Designing a minibinder for an Alistipes acyl carrier protein

How does a small protein hold on to a surface where greasy side chains lie among charged and polar ones? Covering the greasy groups is favourable, but each polar group that loses its water needs a new partner. That is the problem posed by a mostly helical site on our target, an acyl carrier protein from Alistipes.

The target sequence, which may be one domain of the protein, is: MKRIIRTARAYAMALALAATISMTSCRTQDISETELAQQNEPVKISAEVRLARVTRAVQTISDELVGIVNSVLGTNYPMINSYMIFSSDLQADEVDMINIFNKVRIQFGFNVPAEDREKIITFGDLVNYVTKHTVSIPPLPSNPDIRIFEKIQEIINEKMDVPIGLICVHSNIRNDFGMDSLDFFEFVIALEDEFNIEISDEYVARIKTVEDCWAYIESQS

The starting minibinder, 94 residues long, is: SRRRNHRLMTDKEITKLGLKIIEEFPDLDDGEIAMSVVALNQFGGQNAELGRLIKDEIIDFFKENPEAEDDLLDEFDQRLRDVVADFKADEAND

Computed backbone of the complex, before any changes:
């Protein structure tokens, strides 16, 4: 990253203009959606929102596991029904299952012990196991602390030289900012230090967007 | 008919059953909600009447186990498999 050719005054003015315009644009829509959720009926709408969010998280896990199974087996299933048996319906042998569990460890941040592997017979068993062991980040509260978001923007800006105005709530931290694995772990350490928290490997695996970071830090406050 | 109702549940029908569980137990955490969603799809999705029986058993399980513990997954799964077995036995006897 080449930062040494910039004049501080000219760049500070350009970054301030971009940050102001982009921060307002990026942030306003998301805040309005949070405020609208706050206006809904508290119990029934809360149950519907919770169910929808959990259902989406389970479907996301299922889709990721379909991708893992396809990668290991060399298949192209668009989906895998939960009752399908690995050994017979999917024709996975023992080596295939080892490779599936290794990819689960890499992608979800936890190891499946041998005793639990023996209980995983169907795709549904795998989805259930991974879902049980995958932590979920609570949603942002109705009135989230914007200063947390602004601090996250500052950390990303300092780490990656991304103009603050391009750092939006829905931005994917690794993909949109070009963070490699080392950059991302250093970012996580910076979050831990700034907010005086610990982020376990299971939660690190679930942090994909700036919103995920914001929501996690809110849940620790 | 003895063979009627082999239709799969729609996603909307599964969602309605999930809502009934969450409304009964508003203090369920996200893991417990996910257990319910996966179970409804895995065991109940095969038949709408079975789906309602699975939902009722999930409700009974949480009433009997108000503090979720790490070892509940095997018991939860076994109870739901028992519901499926009983349902299939009733179909054979009608």
């Amino acid at each position: 990253m080449k930062r040494i050719i910039r004049t501080a005054r000219a760049y500070a003015m350009a970054l301030a203009l971009a940050a102001t315009i982009s921060m307002t644009s990026c942030r306003t829509q998301d805040i309005s959606e949070t405020e609208l959720a706050q206006q809904n009926e508290p119990v029934k709408i809360s149950a519907e929102v919770r169910l929808a969010r959990v259902t989406r998280a389970v479907q996301t896990i299922s889709d990721e596991l379909v991708g893992i199974v396809n990668s290991v087996l060399g298949t192209n299933y668009p989906m895998i029904n939960s009752y399908m048996i690995f050994s017979s319906d999917l024709q996975a042998d023992e080596v295939d299952m080892i490779n599936i569990f290794n990819k689960v460890r890499i992608q979800f941040g936890f190891n499946v012990p041998a005793e639990d592997r023996e209980k995983i017979i169907t795709f549904g068993d795998l989805v259930n196991y991974v879902t049980k062991h995958t932590v979920s980040i609570p949603p942002l509260p109705s009135n989230p602390d914007i200063r947390i978001f602004e601090k996250i923007q500052e950390i990303i800006n300092e780490k990656m030289d991304v103009p603050i105005g391009l750092i939006c709530v829905h931005s994917n931290i690794r993909n949109d900012f070009g963070m490699d694995s080392l950059d991302f772990f250093e970012f996580v350490i910076a979050l831990e230090d700034e907010f005086n928290i610990e982020i376990s490997d299971e939660y690190v695996a679930r942090i994909k967007t700036v919103e995920d970071c914001w929501a996690y830090i809110e849940s620790q406050s | 008919s003895r063979r009627r109702n082999h239709r799969l549940m729609t996603d909307k029908e599964i969602t309605k059953l999930g809502l009934k569980i969450i409304e009964e137990f508003p203090d369920l955490d996200d893991g417990e909600i996910a257990m319910s969603v996966v179970a409804l799809n895995q065991f109940g999705g095969q038949n709408a009447e079975l789906g309602r029986l699975i939902k009722d058993e999930i409700i009974d399980f949480f009433k009997e186990n108000p503090e979720a513990e790490d070892d509940l997954l095997d018991e939860f799964d076994q109870r739901l498999r028992d519901v499926v077995a009983d349902f299939k036995a009733d179909e054979a006897n009608d």

All the structures and binding effects that follow are computed, and none has been measured. Replacements are always in the binder, and each variant is compared with the parent sequence, meaning the best design up to that point.

Problem: Would I33Y hurt how this binder sticks to the target?

Solution: Yes, it is predicted to hurt. I33, in the binder's second helix, rests against target R50 and V54, whereas the tyrosine variant cannot be placed reliably on the target. The ring is probably too large for the space that isoleucine fills. We keep I33.

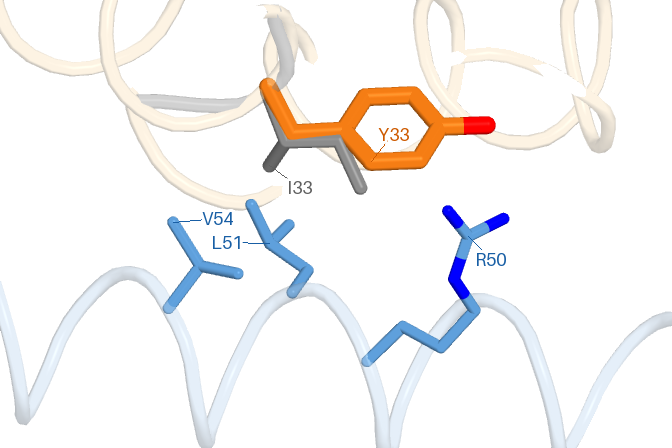
I33Y is laid onto the parent pose beside target R50, L51 and V54, with the old side chain gray, the new one orange and target residues blue. Only one of the repeated predictions is pictured each time, with dashes for its possible hydrogen bonds; the text goes by what most predictions agree on, which may be fewer bonds.

Problem: If the E69H variant were made, would it lose grip on the target?

Solution: No, its predicted grip stays about the same. Neither side chain at this loop position keeps a contact with the target. Elsewhere, binder V38 meets target V127 and binder N41 gains a backbone hydrogen bond to target S82, but these bring no clear benefit, so E69 stays.

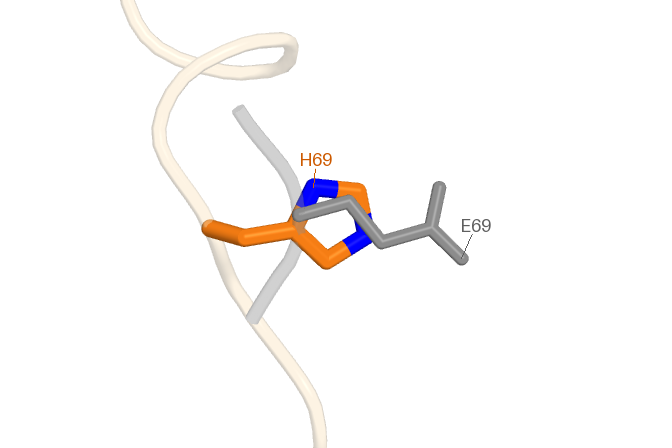
E69H is shown with no target residue near enough to draw.

Problem: Predict the outcome of P26W+D30Y on complex formation with the target.

Solution: Complex formation is predicted to be disfavoured. In the parent sequence, loop residue P26 grazes target R50, and D30 in the second helix lies against target V54. With both aromatic rings present, no dependable arrangement emerges. Added bulk, lost charge or a looser loop could be responsible, and neither replacement is kept.

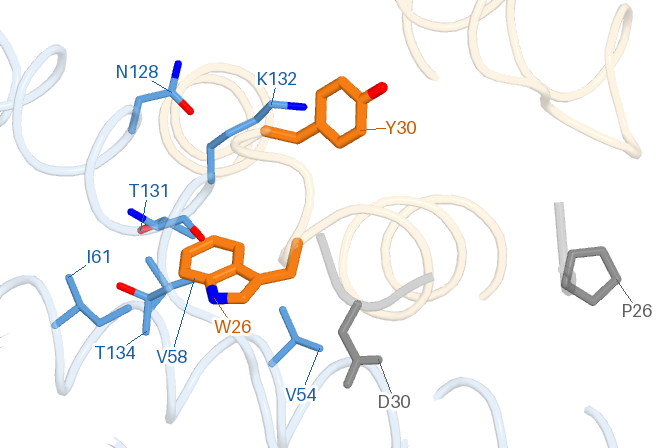
P26W+D30Y is overlaid on the parent pose, with target V54, V58, N128 and K132 among the residues drawn.

Problem: Would A34R weaken the binder's hold?

Solution: No, it is predicted to have no real effect. A34, in the second helix, only brushes target V54, V58 and T131, while arginine settles against V54 and T131. The cost of confining a long, charged side chain may cancel the extra contact. A34 remains.

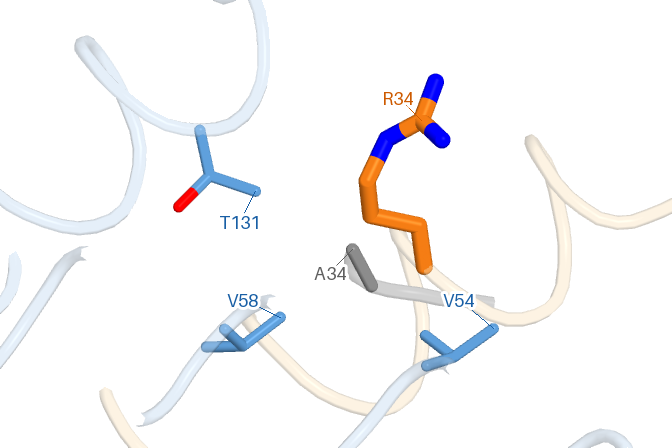
A34R appears with target V54, V58 and T131.

Problem: Would the L28H variant lose grip on the target?

Solution: Yes, its grip is expected to loosen. L28, in the loop between the binder's first two helices, makes a backbone hydrogen bond to target R50. With histidine, the binder's placement becomes uncertain. A polar ring may disturb the loop shape that supports this bond, and the variant is set aside.

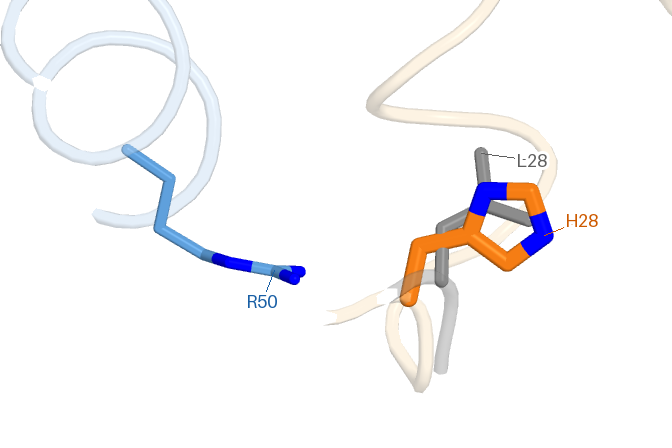
L28H is superimposed on the parent pose next to target R50.

Problem: Predict what L28Y does to complex formation.

Solution: The complex is predicted to be disfavoured. Again a design with a backbone bond to target R50 gives way to one with no well-defined binding position. Histidine and tyrosine both carry rings, which suggests that this loop accommodates aromatic shapes poorly. The parent sequence stands.

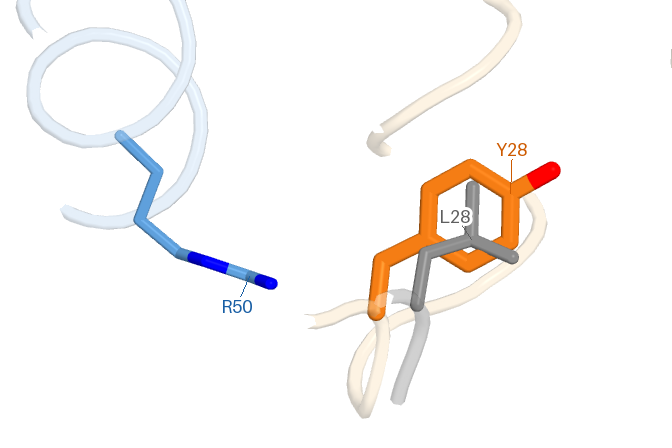
L28Y is laid onto the parent pose beside target R50.

Problem: Would E23V hurt binding?

Solution: Yes, it is predicted to. E23, in the first helix, has no lasting contact with the target, yet the valine variant finds no convincing fit. The contacts do not explain this, although valine's low preference for helices may contribute. We retain E23.

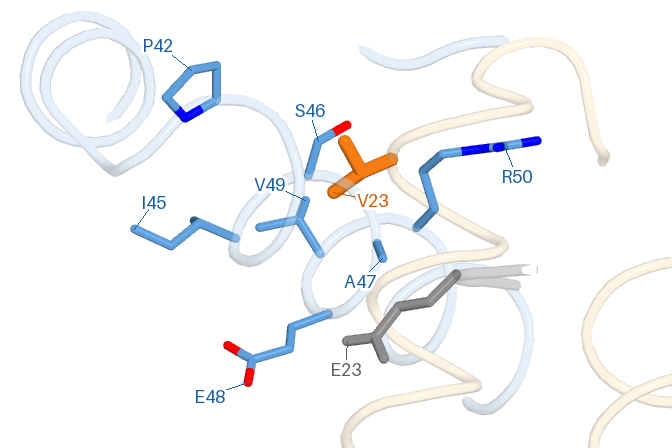
E23V is overlaid on the parent pose near target residues including A47, E48 and R50.

Problem: If Q42S were made, would the binder's grip slacken?

Solution: Yes, the predicted grip is weaker. Q42, in the second helix, lightly touches target S82, T122, G124 and D125, and with serine the complex is poorly defined. Both side chains are polar, but serine may be too short to reach this polar patch. Q42 stays.

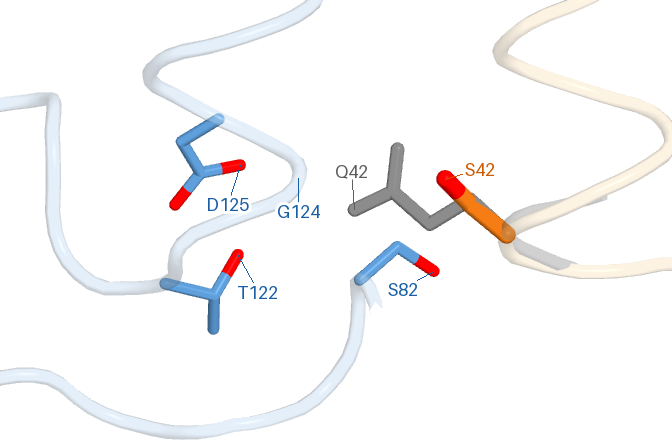
Q42S is placed on the parent pose with target S82, T122, G124 and D125.

Problem: Predict the effect of P26T on complex formation.

Solution: Formation is computed to be less favourable. P26 makes only glancing contact with target R50, but threonine leaves the binding position unresolved. Proline's value may lie in restraining the loop, which would also fit the result for P26W+D30Y. We keep the proline.

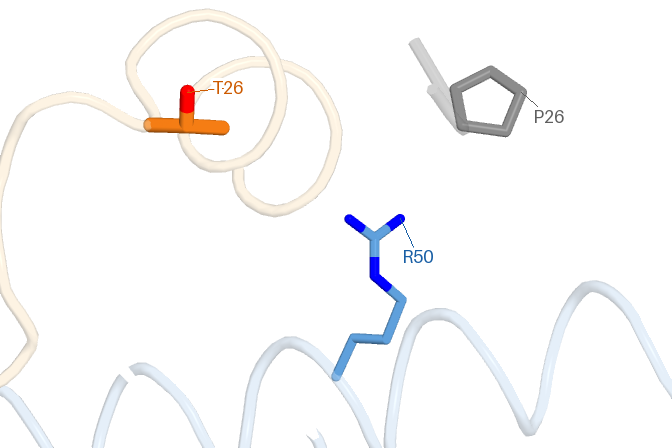
P26T is superimposed on the parent pose beside target R50.

Problem: Would P26E+L28K hurt how the binder sticks?

Solution: Yes, weaker binding is expected. The parent loop meets target R50 through a light touch at P26 and the backbone bond at L28, while the variant has no trustworthy placement. Losing proline may suffice, or lysine may be repelled by the arginine. Neither replacement goes forward.

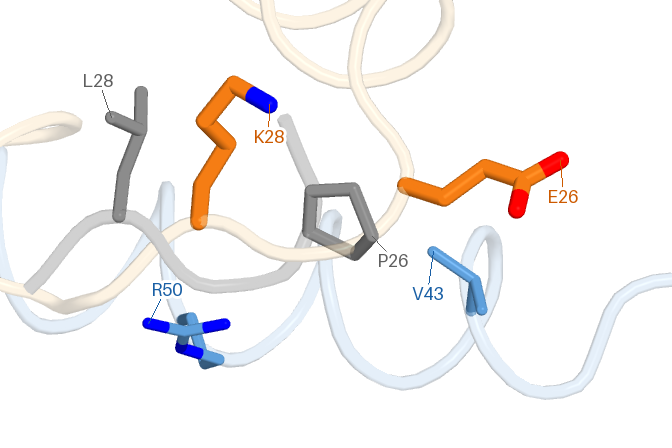
P26E+L28K is shown with target V43 and R50.

Problem: If the K12E+L28V variant were made, would it lose grip on the target?

Solution: No, its grip is predicted to tighten. Position 12, in the first helix, has no steady partner on the target before or after, and V28 preserves the backbone bond to target R50. The binder shifts, bringing its I22 and D30 against target R50 and its M35 against target K132. A compact valine may let the loop settle better, but the change of charge at position 12 could also matter. Both replacements enter the parent sequence.

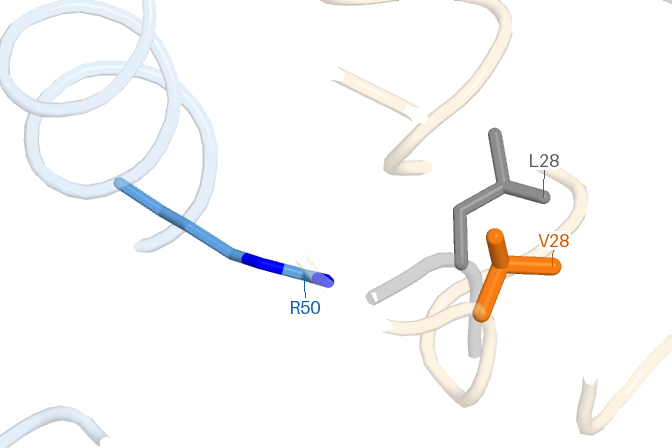
L28V appears beside target R50.

Problem: Predict the outcome of T15R on complex formation.

Solution: Complex formation is predicted to be disfavoured. T15, in the first helix, sits against target L51, whereas arginine only skims target E48 and L51. Target K132 also loses its packing with binder M35 and D77, and its salt bridge to D77. A long, charged side chain seems a poor neighbour for the leucine and may unsettle the wider interface. T15 is retained.

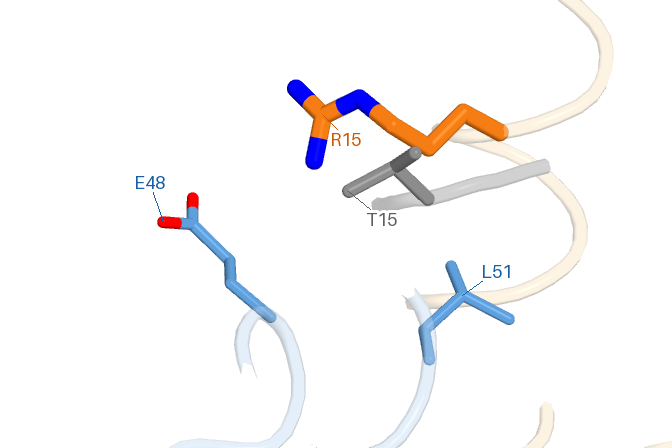
T15R is shown with target E48 and L51.

Problem: Would I22V+A34L hurt the binder's hold?

Solution: Yes, it is predicted to hurt a great deal. I22, in the first helix, nestles against target A47, R50 and L51, while A34 grazes target V54, V58 and T131. The variant has no reliable bound arrangement. Since position 34 tolerated arginine in an earlier parent sequence, shortening I22 is a reasonable suspect, but branched leucine could crowd where flexible arginine does not. Both replacements are dropped.

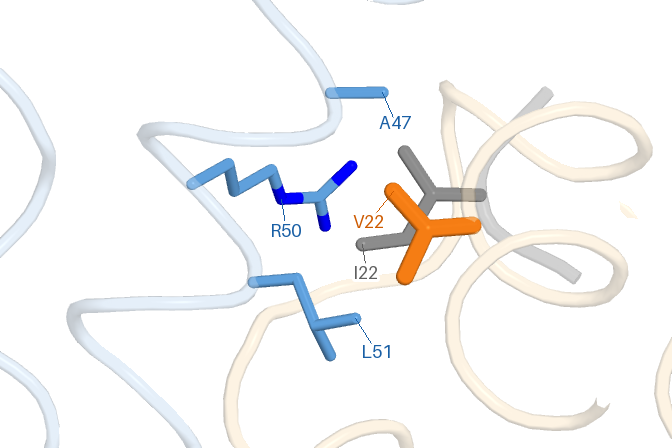
I22V is laid onto the parent pose with target A47, R50 and L51.

Problem: Would the V37I variant lose grip on the target?

Solution: No, its modelled grip tightens. V37, in the second helix, lightly touches target L51 and T55, and isoleucine keeps those touches while also reaching target V54. Its extra carbon plausibly fills a little space over this largely nonpolar surface. I37 joins the parent sequence.

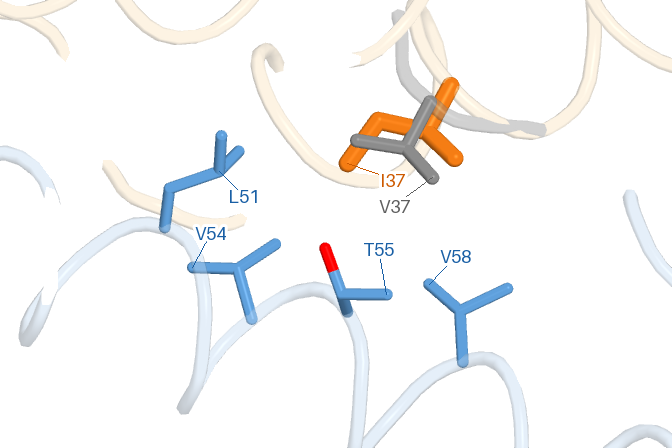
V37I appears with target L51, V54, T55 and V58.

Problem: Predict how G31R affects complex formation.

Solution: Complex formation is predicted to be favoured. G31, in the second helix, has no persistent contact, while arginine brushes target T131, K132 and T134. Binder N41 also gains a hydrogen bond to target S82, and binder L73 comes against target K132. The arginine makes no salt bridge to the target, so the gain may come from a steadier helix and the added contacts. R31 is carried forward.

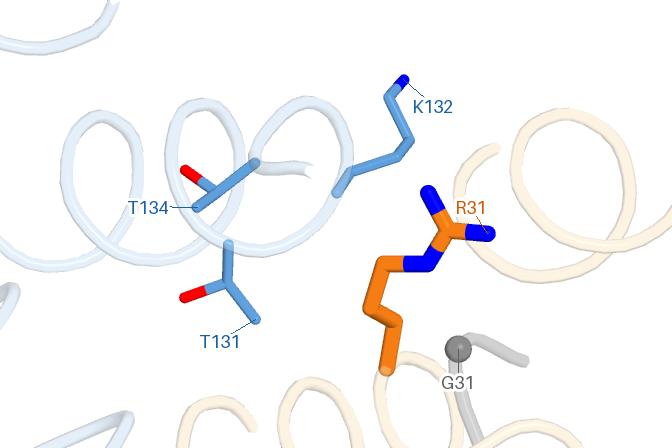
G31R is shown with target T131, K132 and T134.

Problem: Would V28Q+Q46Y hurt how this binder sticks to the target?

Solution: Yes, the predicted loss is large. Q28 keeps the backbone bond to target R50, but Y46, in the second helix, gives up the contact that Q46 makes with target Y83. Binder N41 also loses its hydrogen bond to target S82. A new salt bridge from binder D30 to target R53 does not compensate, nor does separating the like charges of binder E23 and target E48. The lost contacts suggest trouble at position 46, although a polar side chain at 28 may share the blame. Neither replacement is kept.

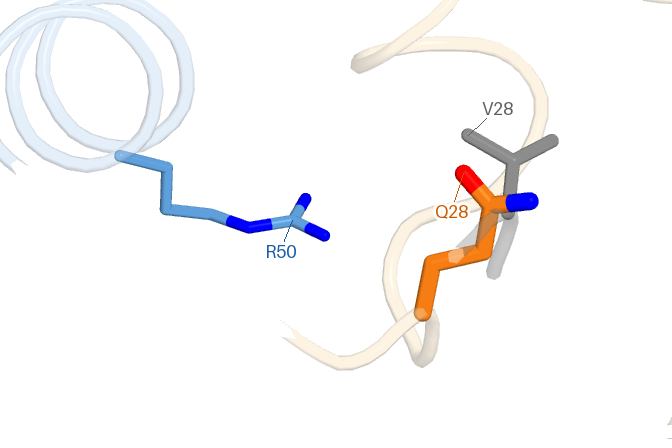
V28Q appears beside target R50.

The best design carries K12E+L28V+G31R+V37I and is predicted to bind far better than the start, with a confidently modelled interface. Its sequence is: SRRRNHRLMTDEEITKLGLKIIEEFPDVDDREIAMSIVALNQFGGQNAELGRLIKDEIIDFFKENPEAEDDLLDEFDQRLRDVVADFKADEAND

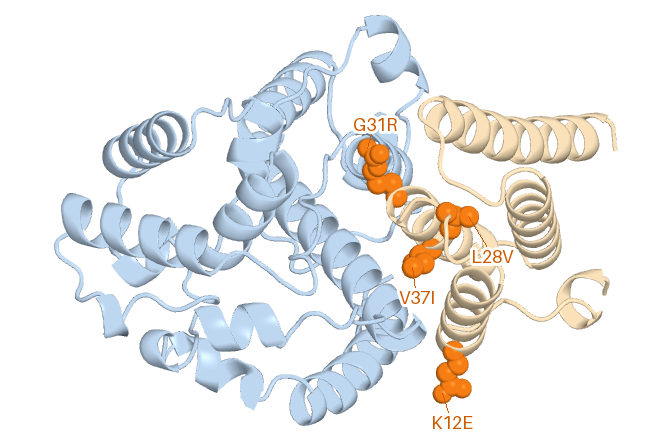
The whole final complex is shown with the target pale blue, the binder pale orange and the side chains that differ from the start as orange spheres.

What, then, does this target want from a binder? The predictions favour aliphatic side chains along the target's helical stretch from A47 to V58. Binder L19 and I22 cover target A47 and L51, binder I33 covers target V54, and binder V38 meets target V58, V127 and N128. Isoleucine is preferred to valine at binder position 37. Target R50 takes backbone hydrogen bonds from binder P26 and V28 and a salt bridge from binder D30, an arrangement that appears to suit a restrained, compact loop with an acid nearby.

Around this core, the predictions favour polar partners with enough reach. Binder N41 hydrogen-bonds to target S82, binder Q42 does so to target T122 and D125, and binder Q46 rests on target Y83. Target K132 pairs with the binder's acidic D74 and D77 and is flanked by its M35 and L73, while arginine does better than glycine at binder position 31.

The predictions argue against rings at binder positions 28 and 33, arginine at 15, valine at 23, serine at 42 and giving up proline at 26. They disfavour I22V+A34L and V28Q+Q46Y most strongly, though each of those warnings applies to the pair as a whole.